# Replacements in an antibody Fv modelled against a chalcone isomerase domain-containing protein

The target was a chalcone isomerase domain-containing protein from Litorilituus sediminis.

Target sequence: MKQVGSAKFSLLFWDIYESTLYTHSGTYSSLQSDSPVYFKIRYLRDISSQELIARTLEQWQHLAIPDEKIEQYSELLTDLWPDIKAGDSLALLKTASQSQFFFNDKAIGMVDNQQFGDDFLSIWLSTNTSQPALRRQLLGVQYDGS

Starting Fv, with heavy and light chains each numbered sequentially: VH: QVQLQESGPGLVKPSETLSLTCTVSGGSIGKGYPTWGWIRQPPGKGLEWIGSILLKNLTYYNPSLKSRVTISVDTSKNQFSLKMNSMTAADTAVYYCAREPLEYSDDMGKYVLAGFQYWGQGTLVTVSS VL: QSALTQPPSVSGAPGQRVAISCTGSSANIGAGNPVHWYQQLPRTAPKLLIYGNSKRPSGVPDRFSGSQSGTSASLVITGLQPEDEADYFCQSTDDRSAETVFGTGTKVTVL

This is the structural model for those sequences.
């Protein structure tokens, strides 16, 4: 797979994480694409699984994902996500029908829910993302301004 | 829309601990990436930043006060707090709580402070025996 | 403990222009960290006047302007009015000490 773009999320004095988006073409089309998307986050600080899940739920609330879905997703993530130490990576391979999580490049579990991958990636890639600068960097120049 | 209100004692004895609480209304303290800060002003003097907290656990403090200051967040009460140990007469001041958001800086490639837009009305704390 | 340096006072007649300097270092203003300005009327909390070096919040008149160059910043008030008599403070971030720093403060007097 080819890199589409990458972004570092830094707040004031702290680097929080680096993220990289990959596709087969090296470009990204809309979230309705059936082509595989690989999204990898390398964390630069320790974060507990409970805190990571809480931040994820907040982002889905910002995107107006229905509470019913958020509750279902929270239970799935509680079973899958480990505590993070600085230097660890967490990645999602999204296909048309399912999503596979990787921790430090090792498969840790699959989410067999067709909507989950799009809802998860929308945190970074939606036009309504709370992080529009990160979105521009992840999508590269060809998607900026749409 | 966002409103902040300080609460706590107005009189503290020397060597004792000051405990102040800031109650936030018109918005959730746990949402987004604002910073929550404490600033003080001795009578007739300038502003001195005490410390701030981001994401409930990223604290940063005035280095001259750091050894005796703790700032914490209670999201269930929508409050953040200041504790300052070993109070002296020099600590007599008006204490403000305030909210300072982050904005992305393209030039610096990161989120940076964007100024304290929301302030409490301030509370006078007198340190006297 | 660190502070940005401001003149203790400046004065001007109504309608005139005053400028307030805010001098920092390579660790704060000179590192590219933005400068913010506050107006404080007697017995009130500070009010954000300028942020991000030169941006005005809604409701702040355009006779207030800010700029930054090198390790310093400046607040300019044109068309000085009696209600501009107040204390003014600058603020920035210091990267070396990982802190917020305020300026020493400037009293503006309208003659």
């Amino acid at each position: 797979m080819k890199q589409v773009g990458s972004a570092k999320f830094s707040l004031l004095f702290w680097d929080i994480y680096e993220s990289t988006l990959y596709t087969h073409s090296g470009t990204y089309s809309s979230l309705q694409s059936d082509s595989p998307v690989y999204f990898k986050i390398r964390y630069l600080r320790d974060i507990s699984s409970q805190e990571l899940i809480a931040r994820t739920l907040e982002q889905w609330q910002h995107l107006a994902i229905p509470d019913e879905k958020i509750e279902q997703y929270s239970e799935l993530l509680t079973d899958l996500w480990p505590d993070i130490k600085a230097g660890d990576s967490l990645a999602l391979l999204k296909t048309a029908s399912q999503s596979q999580f990787f921790f430090n490049d090792k498969a840790i579990g699959m989410v067999d829910n067709q909507q989950f991958g799009d809802d998860f990636l929308s945190i970074w890639l939606s036009t309504n993302t709370s992080q529009p600068a990160l979105r521009r960097q992840l999508l590269g120049v060809q998607y900026d301004g749409s | 829309q966002v409103q902040l209100q300080e609460s706590g004692p107005g009189l503290v004895k020397p060597s004792e601990t000051l405990s102040l609480t800031c109650t936030v209304s018109g918005g959730s303290i746990g949402k987004g990436y604002p910073t929550w800060g404490w600033i003080r002003q001795p009578p007739g003097k300038g502003l001195e930043w005490i410390g701030s907290i981001l994401l409930k656990n990223l604290t940063y403090y005035n280095p001259s006060l750091k050894s005796r200051v703790t700032i914490s967040v209670d999201t269930s009460k929508n409050q953040f707090s200041l504790k300052m140990n070993s109070m002296t007469a020099a600590d007599t001041a008006v204490y403000y709580c305030a909210r300072e958001p982050l904005e992305y800086s393209d030039d610096m490639g990161k989120y940076v402070l964007a100024g304290f837009q929301y302030w409490g009305q301030g509370t006078l704390v007198t340190v006297s025996s | 403990q660190s502070a940005l340096t401001q003149p203790p006072s400046v004065s001007g007649a109504p309608g005139q222009r005053v400028a307030i300097s805010c001098t920092g270092s390579s660790a704060n203003i000179g590192a590219g960290n933005p400068v913010h300005w506050y107006q404080q009327l007697p017995r009130t909390a500070p009010k954000l006047l300028i942020y991000g070096n030169s941006k005005r919040p809604s409701g702040v008149p355009d006779r207030f302007s800010g700029s930054q160059s090198g390790t310093s910043a400046s607040l300019v008030i044109t068309g000085l009015q009696p209600e501009d008599e107040a204390d003014y403070f600058c603020q920035s971030t210091d990267d070396r000490s990982a802190e917020t720093v305020f300026g020493t403060g400037t009293k503006v007097t309208v003659l």

All structures and outcomes below were predicted rather than measured, and real binding may differ.

## Heavy L55→V and Y60→N

The mutant carrying heavy L55→V and Y60→N, both in CDR-H2, was less likely to bind than the starting design, by the model. The shorter valine lost target L11, while asparagine kept target F13 and W14 but lost L12. Reduced hydrophobic packing at either position may have been responsible, and the starting design remained the parent sequence.

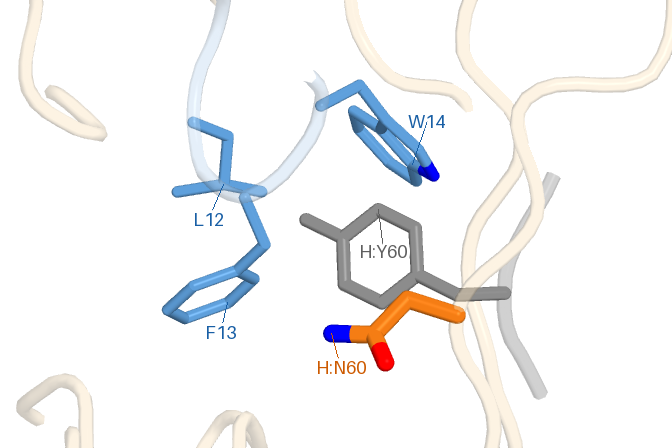
Heavy Y60→N with target L12, F13 and W14, showing the old side chain in gray, the new in orange and target residues in blue. Only one of the repeated predictions is pictured each time, with dashes for its possible hydrogen bonds; some don't hold up in repeat predictions, and the text doesn't count them.

## Heavy L102→I and D106→E

Heavy L102→I with D106→E, in CDR-H3, lowered the predicted likelihood of binding and was discarded. Isoleucine lay against target L12 instead of L11, and glutamate preserved the salt bridge to target R136. These modest changes did not clearly explain the result.

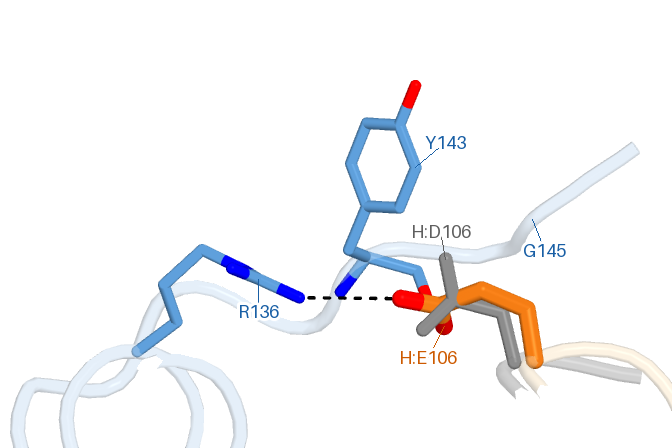
Heavy D106→E with target R136, Y143 and G145.

## Heavy L55→F and Y60→K

The model made binding less likely with heavy L55→F and Y60→K. Phenylalanine retained target L11 and added E51 and R55, but lysine lost the tyrosine's contact with target L12. Heavy Y33 also left target F9, so the gains may not have offset the losses. Neither replacement was kept.

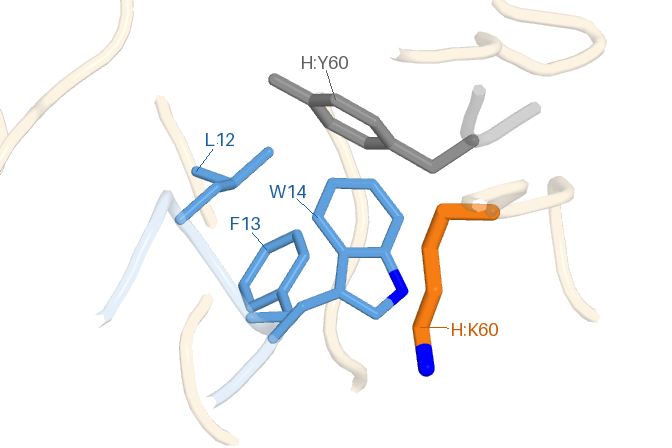
Heavy Y60→K with target L12, F13 and W14.

## Heavy Y60→V and Y104→T

With heavy Y60→V and Y104→T, the Fv was far less likely to bind, by the model. Valine reached only target W14, and threonine in CDR-H3 gave up packing against target A133 and a hydrogen bond to Q137. The pose shifted, and the salt bridge to target R136 disappeared. Shrinking both aromatic side chains probably weakened two anchors at once, and the pair was dropped.

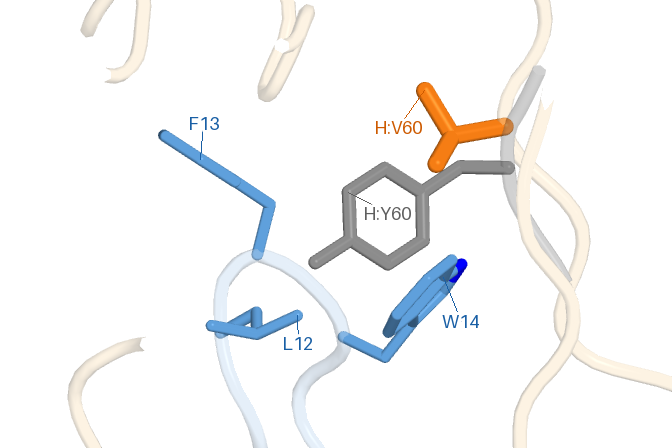
Heavy Y60→V with target L12, F13 and W14.

## Light A98→M and E99→W

Light A98→M and E99→W, in CDR-L3, left the modelled chance of binding about the same and were not retained. Methionine added target W14 to the alanine's contact with F13, while tryptophan, like glutamate, only grazed target F13.

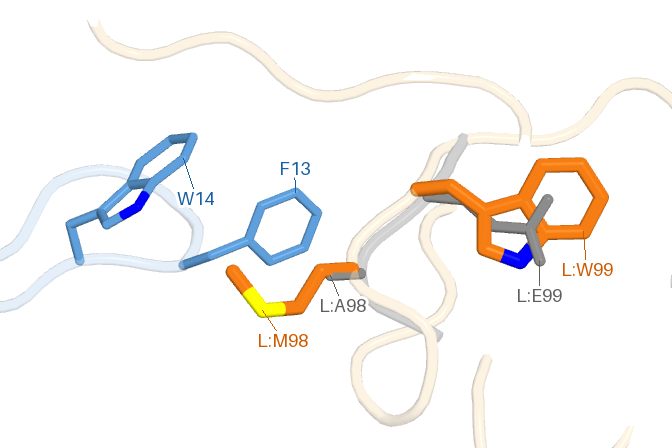
Light A98→M and E99→W with target F13 and W14.

## Heavy L113→A

The CDR-H3 mutant heavy L113→A was more likely to bind, by the model, and became the parent sequence. Leucine had rested against target L12, which alanine scarcely reached, but heavy L102 now packed there. Removing bulk may have let the loop settle more comfortably around this target leucine.

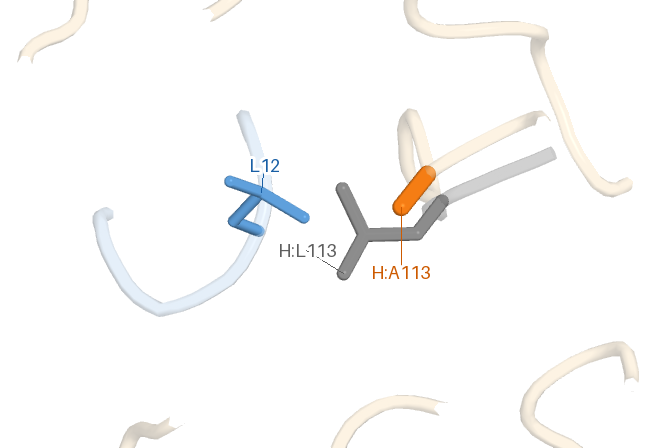
Heavy L113→A with target L12.

## Heavy L58→Y and light E99→F

Binding was predicted to be about equally likely after heavy L58→Y and light E99→F, so the parent sequence stood. In CDR-H2, tyrosine extended the leucine's contact with target W14 to I16 and R45. Phenylalanine remained at the fringe of target F13.

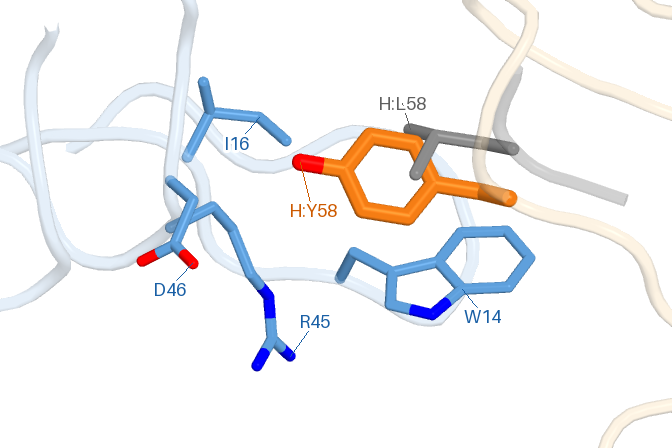
Heavy L58→Y with target W14, I16, R45 and D46.

## Heavy L58→E and Y104→N

Heavy L58→E with Y104→N made binding far less likely in the model and was rejected. Glutamate exchanged packing against target W14 for a salt bridge to R45. Asparagine hydrogen-bonded to the target S130 backbone instead of contacting A133 and Q137, and heavy L55 lost target L11. The new polar bonds apparently could not compensate for lost nonpolar packing.

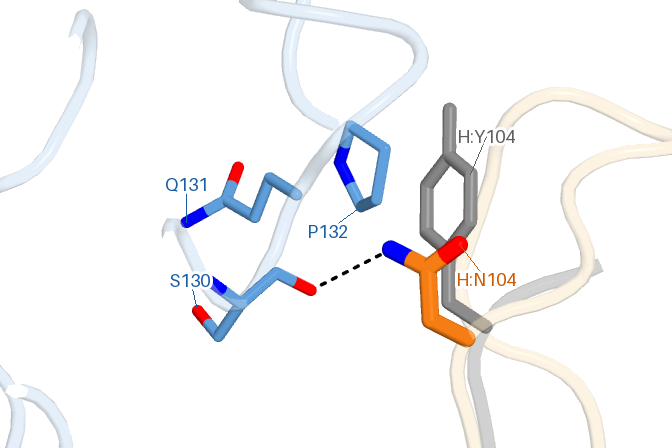
Heavy Y104→N with target S130, Q131 and P132, the old binder superposed on the new pose.

## Heavy G30→S and light E99→M

Together, heavy G30→S and light E99→M raised the predicted likelihood of binding, and both entered the parent sequence. In CDR-H1, glycine had only brushed target E58, whereas serine made a backbone hydrogen bond to target R55. Methionine stayed marginal to target F13. Heavy Y33, L55 and Y104 gained packing against target R55, E51 and Q131, respectively. Serine may have steadied the loop, being less flexible than glycine, but neither replacement was tested alone.

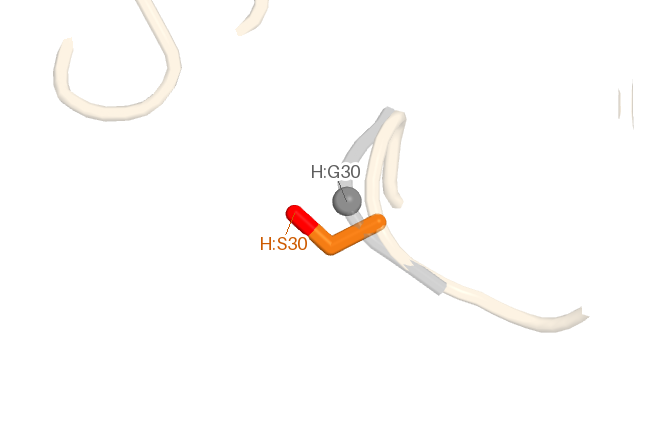
Heavy G30→S, the old binder superposed on the new pose, with no target residue near enough to draw.

## Heavy K56→S and light A98→R

The mutant with heavy K56→S and light A98→R was about as likely to bind as the parent sequence, by the model, and was set aside. Heavy position 56 made no stable target contact with either side chain. Arginine kept target F13 and added a hydrogen bond to its backbone, a gain possibly cancelled by repulsion from target R45.

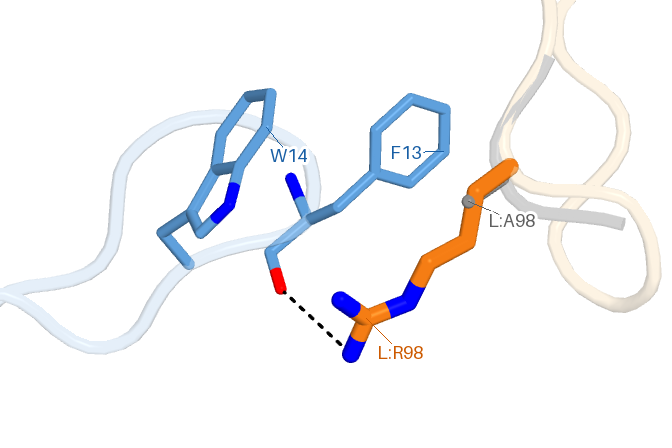
Light A98→R with target F13 and W14.

## Heavy Y60→L

On its own, heavy Y60→L reduced the modelled chance of binding. Leucine held target F13 and W14 but missed L12, as asparagine, lysine and valine had. Hydrophobicity alone therefore seemed insufficient, with the ring probably needed to span all three residues. Tyrosine was retained.

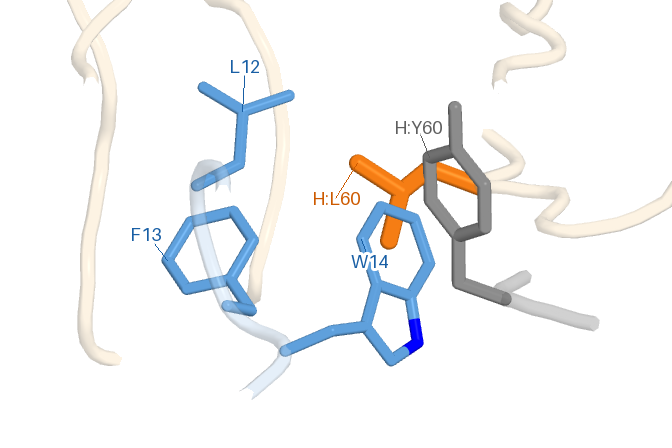
Heavy Y60→L with target L12, F13 and W14.

## Heavy P34→K and Y104→F

By the model, heavy P34→K and Y104→F made the Fv more likely to bind, and both were carried forward. Neither proline nor lysine in CDR-H1 contacted the target consistently. Phenylalanine kept the packing that tyrosine had by then acquired along target Q131, P132, A133 and L134, without its hydrogen bonds to the A133 and L134 backbone. Heavy D106 gained packing against target A133, and heavy Y111 a hydrogen bond to target Q131. The hydroxyl thus appeared dispensable, although the gain could not be assigned to one replacement.

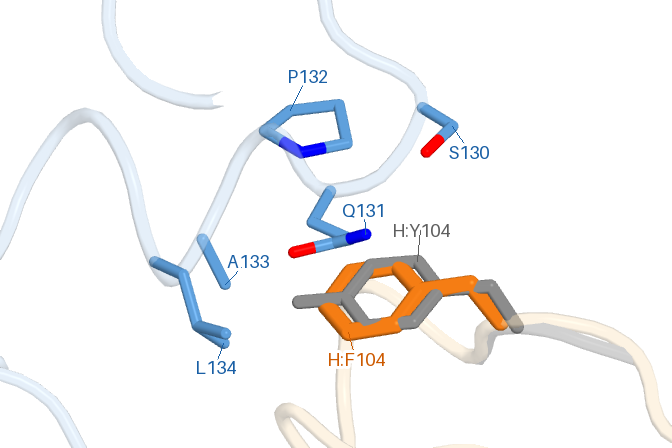
Heavy Y104→F with target S130, Q131, P132, A133 and L134.

## Heavy L55→E and light A98→I

The predicted likelihood of binding fell sharply with heavy L55→E and light A98→I, and neither was kept. Leucine had lightly touched target L11, E51 and R55, whereas glutamate formed a salt bridge to R55. Isoleucine added target W14 to F13. Elsewhere, heavy G32 lost its backbone hydrogen bond to target E58, heavy Y60 lost target L12, and heavy F104 lost target Q131. A charge beside the hydrophobic patch may have unsettled the interface, though isoleucine could have contributed.

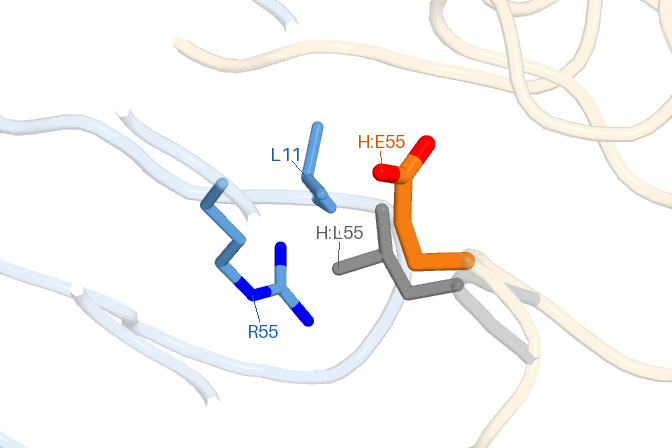
Heavy L55→E with target L11 and R55, the old binder superposed on the new pose.

## Light A98→V

Light A98→V made binding neither more nor less likely in the model. Valine lay against target F13 just as alanine had, and alanine stayed.

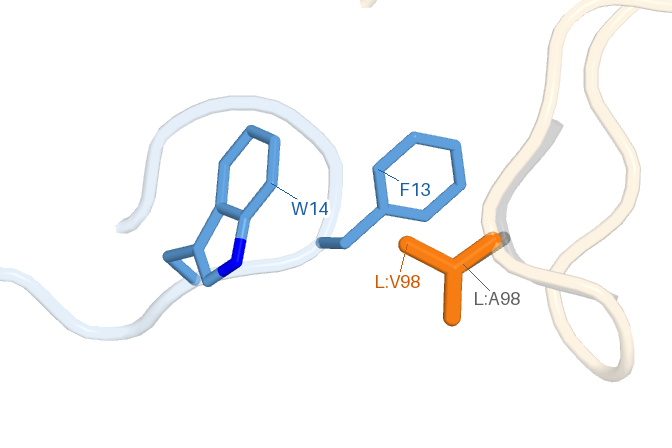
Light A98→V with target F13 and W14.

## Heavy L58→F

The computed chance of binding was essentially unchanged by heavy L58→F, which was not adopted. Phenylalanine added target I16 to the leucine's contacts with W14 and R45. As with tyrosine earlier, broader coverage brought no evident benefit.

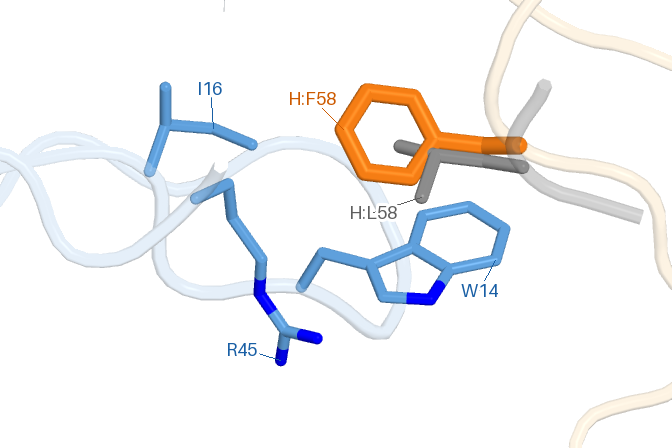
Heavy L58→F with target W14, I16 and R45.

## Heavy K31→R

Heavy K31→R, in CDR-H1, left the Fv about as likely to bind, by the model. Lysine had skimmed target R55 and E58, while arginine hydrogen-bonded to target Q61. Competition from water may have limited that bond's value, and lysine was kept.

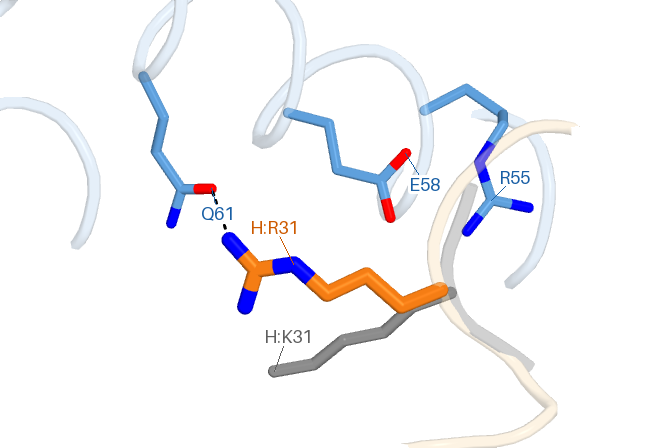
Heavy K31→R with target R55, E58 and Q61.

## Heavy Y33→A and T59→S

The mutant combining heavy Y33→A and T59→S was far less likely to bind, by the model, and was discarded. Alanine lost all of the tyrosine's packing against target F9, L11 and R55, whereas serine lost only a glancing contact with target W14. Heavy F104 also came away from target Q131, P132 and L134. Removal of the ring was the more plausible cause, although it was not isolated.

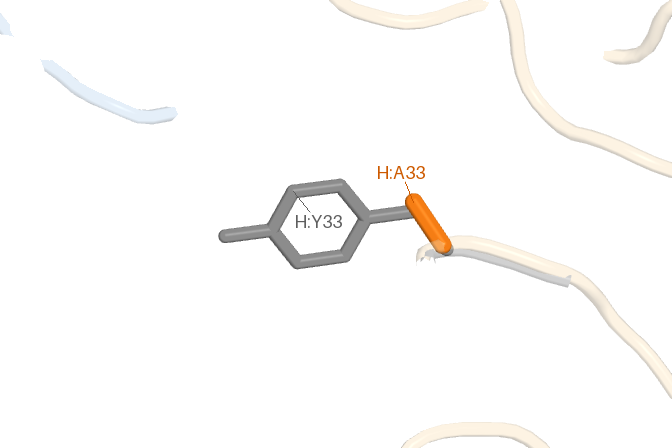
Heavy Y33→A, the old binder superposed on the new pose, with no target residue near enough to draw.

## Final design and what the predictions favored

The best design combined heavy G30→S, P34→K, Y104→F and L113→A with light E99→M. By the model, it was far more likely to bind than the starting Fv, and its interface was confidently predicted.

Final sequence: VH: QVQLQESGPGLVKPSETLSLTCTVSGGSISKGYKTWGWIRQPPGKGLEWIGSILLKNLTYYNPSLKSRVTISVDTSKNQFSLKMNSMTAADTAVYYCAREPLEFSDDMGKYVAAGFQYWGQGTLVTVSS VL: QSALTQPPSVSGAPGQRVAISCTGSSANIGAGNPVHWYQQLPRTAPKLLIYGNSKRPSGVPDRFSGSQSGTSASLVITGLQPEDEADYFCQSTDDRSAMTVFGTGTKVTVL

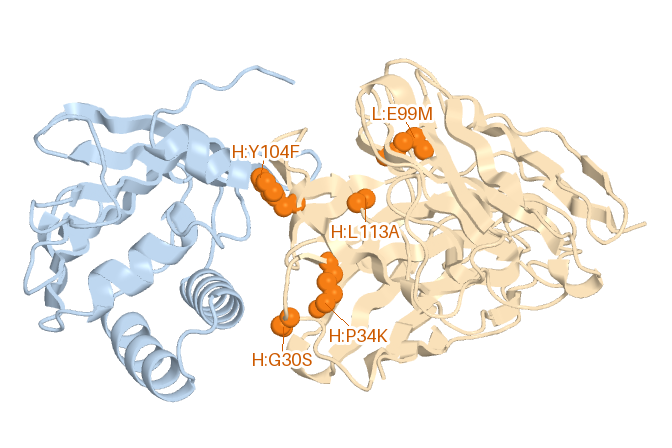
The final complex, with the target in pale blue, the binder in pale orange and side chains differing from the start as orange spheres.

The predictions favored aromatic and aliphatic cover over the target stretch from F9 to W14. Heavy Y33, L54, L58, Y60, L102 and Y111 supplied it, while heavy K110 and Y111 hydrogen-bonded to the target backbone. The clearest evidence supported tyrosine at heavy 60 and a small side chain at heavy 113. Around this core, the preferred design placed an aromatic ring at heavy 104 against target Q131 to L134, heavy D106 against target R136, and the CDR-H1 backbone against target R55 and E58.

Heavy 58 tolerated aromatic rings, and light 98 and 99 accepted varied side chains, but extra contacts alone brought no predicted gain. The model disfavored mutants that removed the rings at heavy 33, 60 or 104, or exchanged leucine at heavy 55 or 58 for glutamate, even when a salt bridge formed. Except at heavy 60, these cautions rested on paired replacements.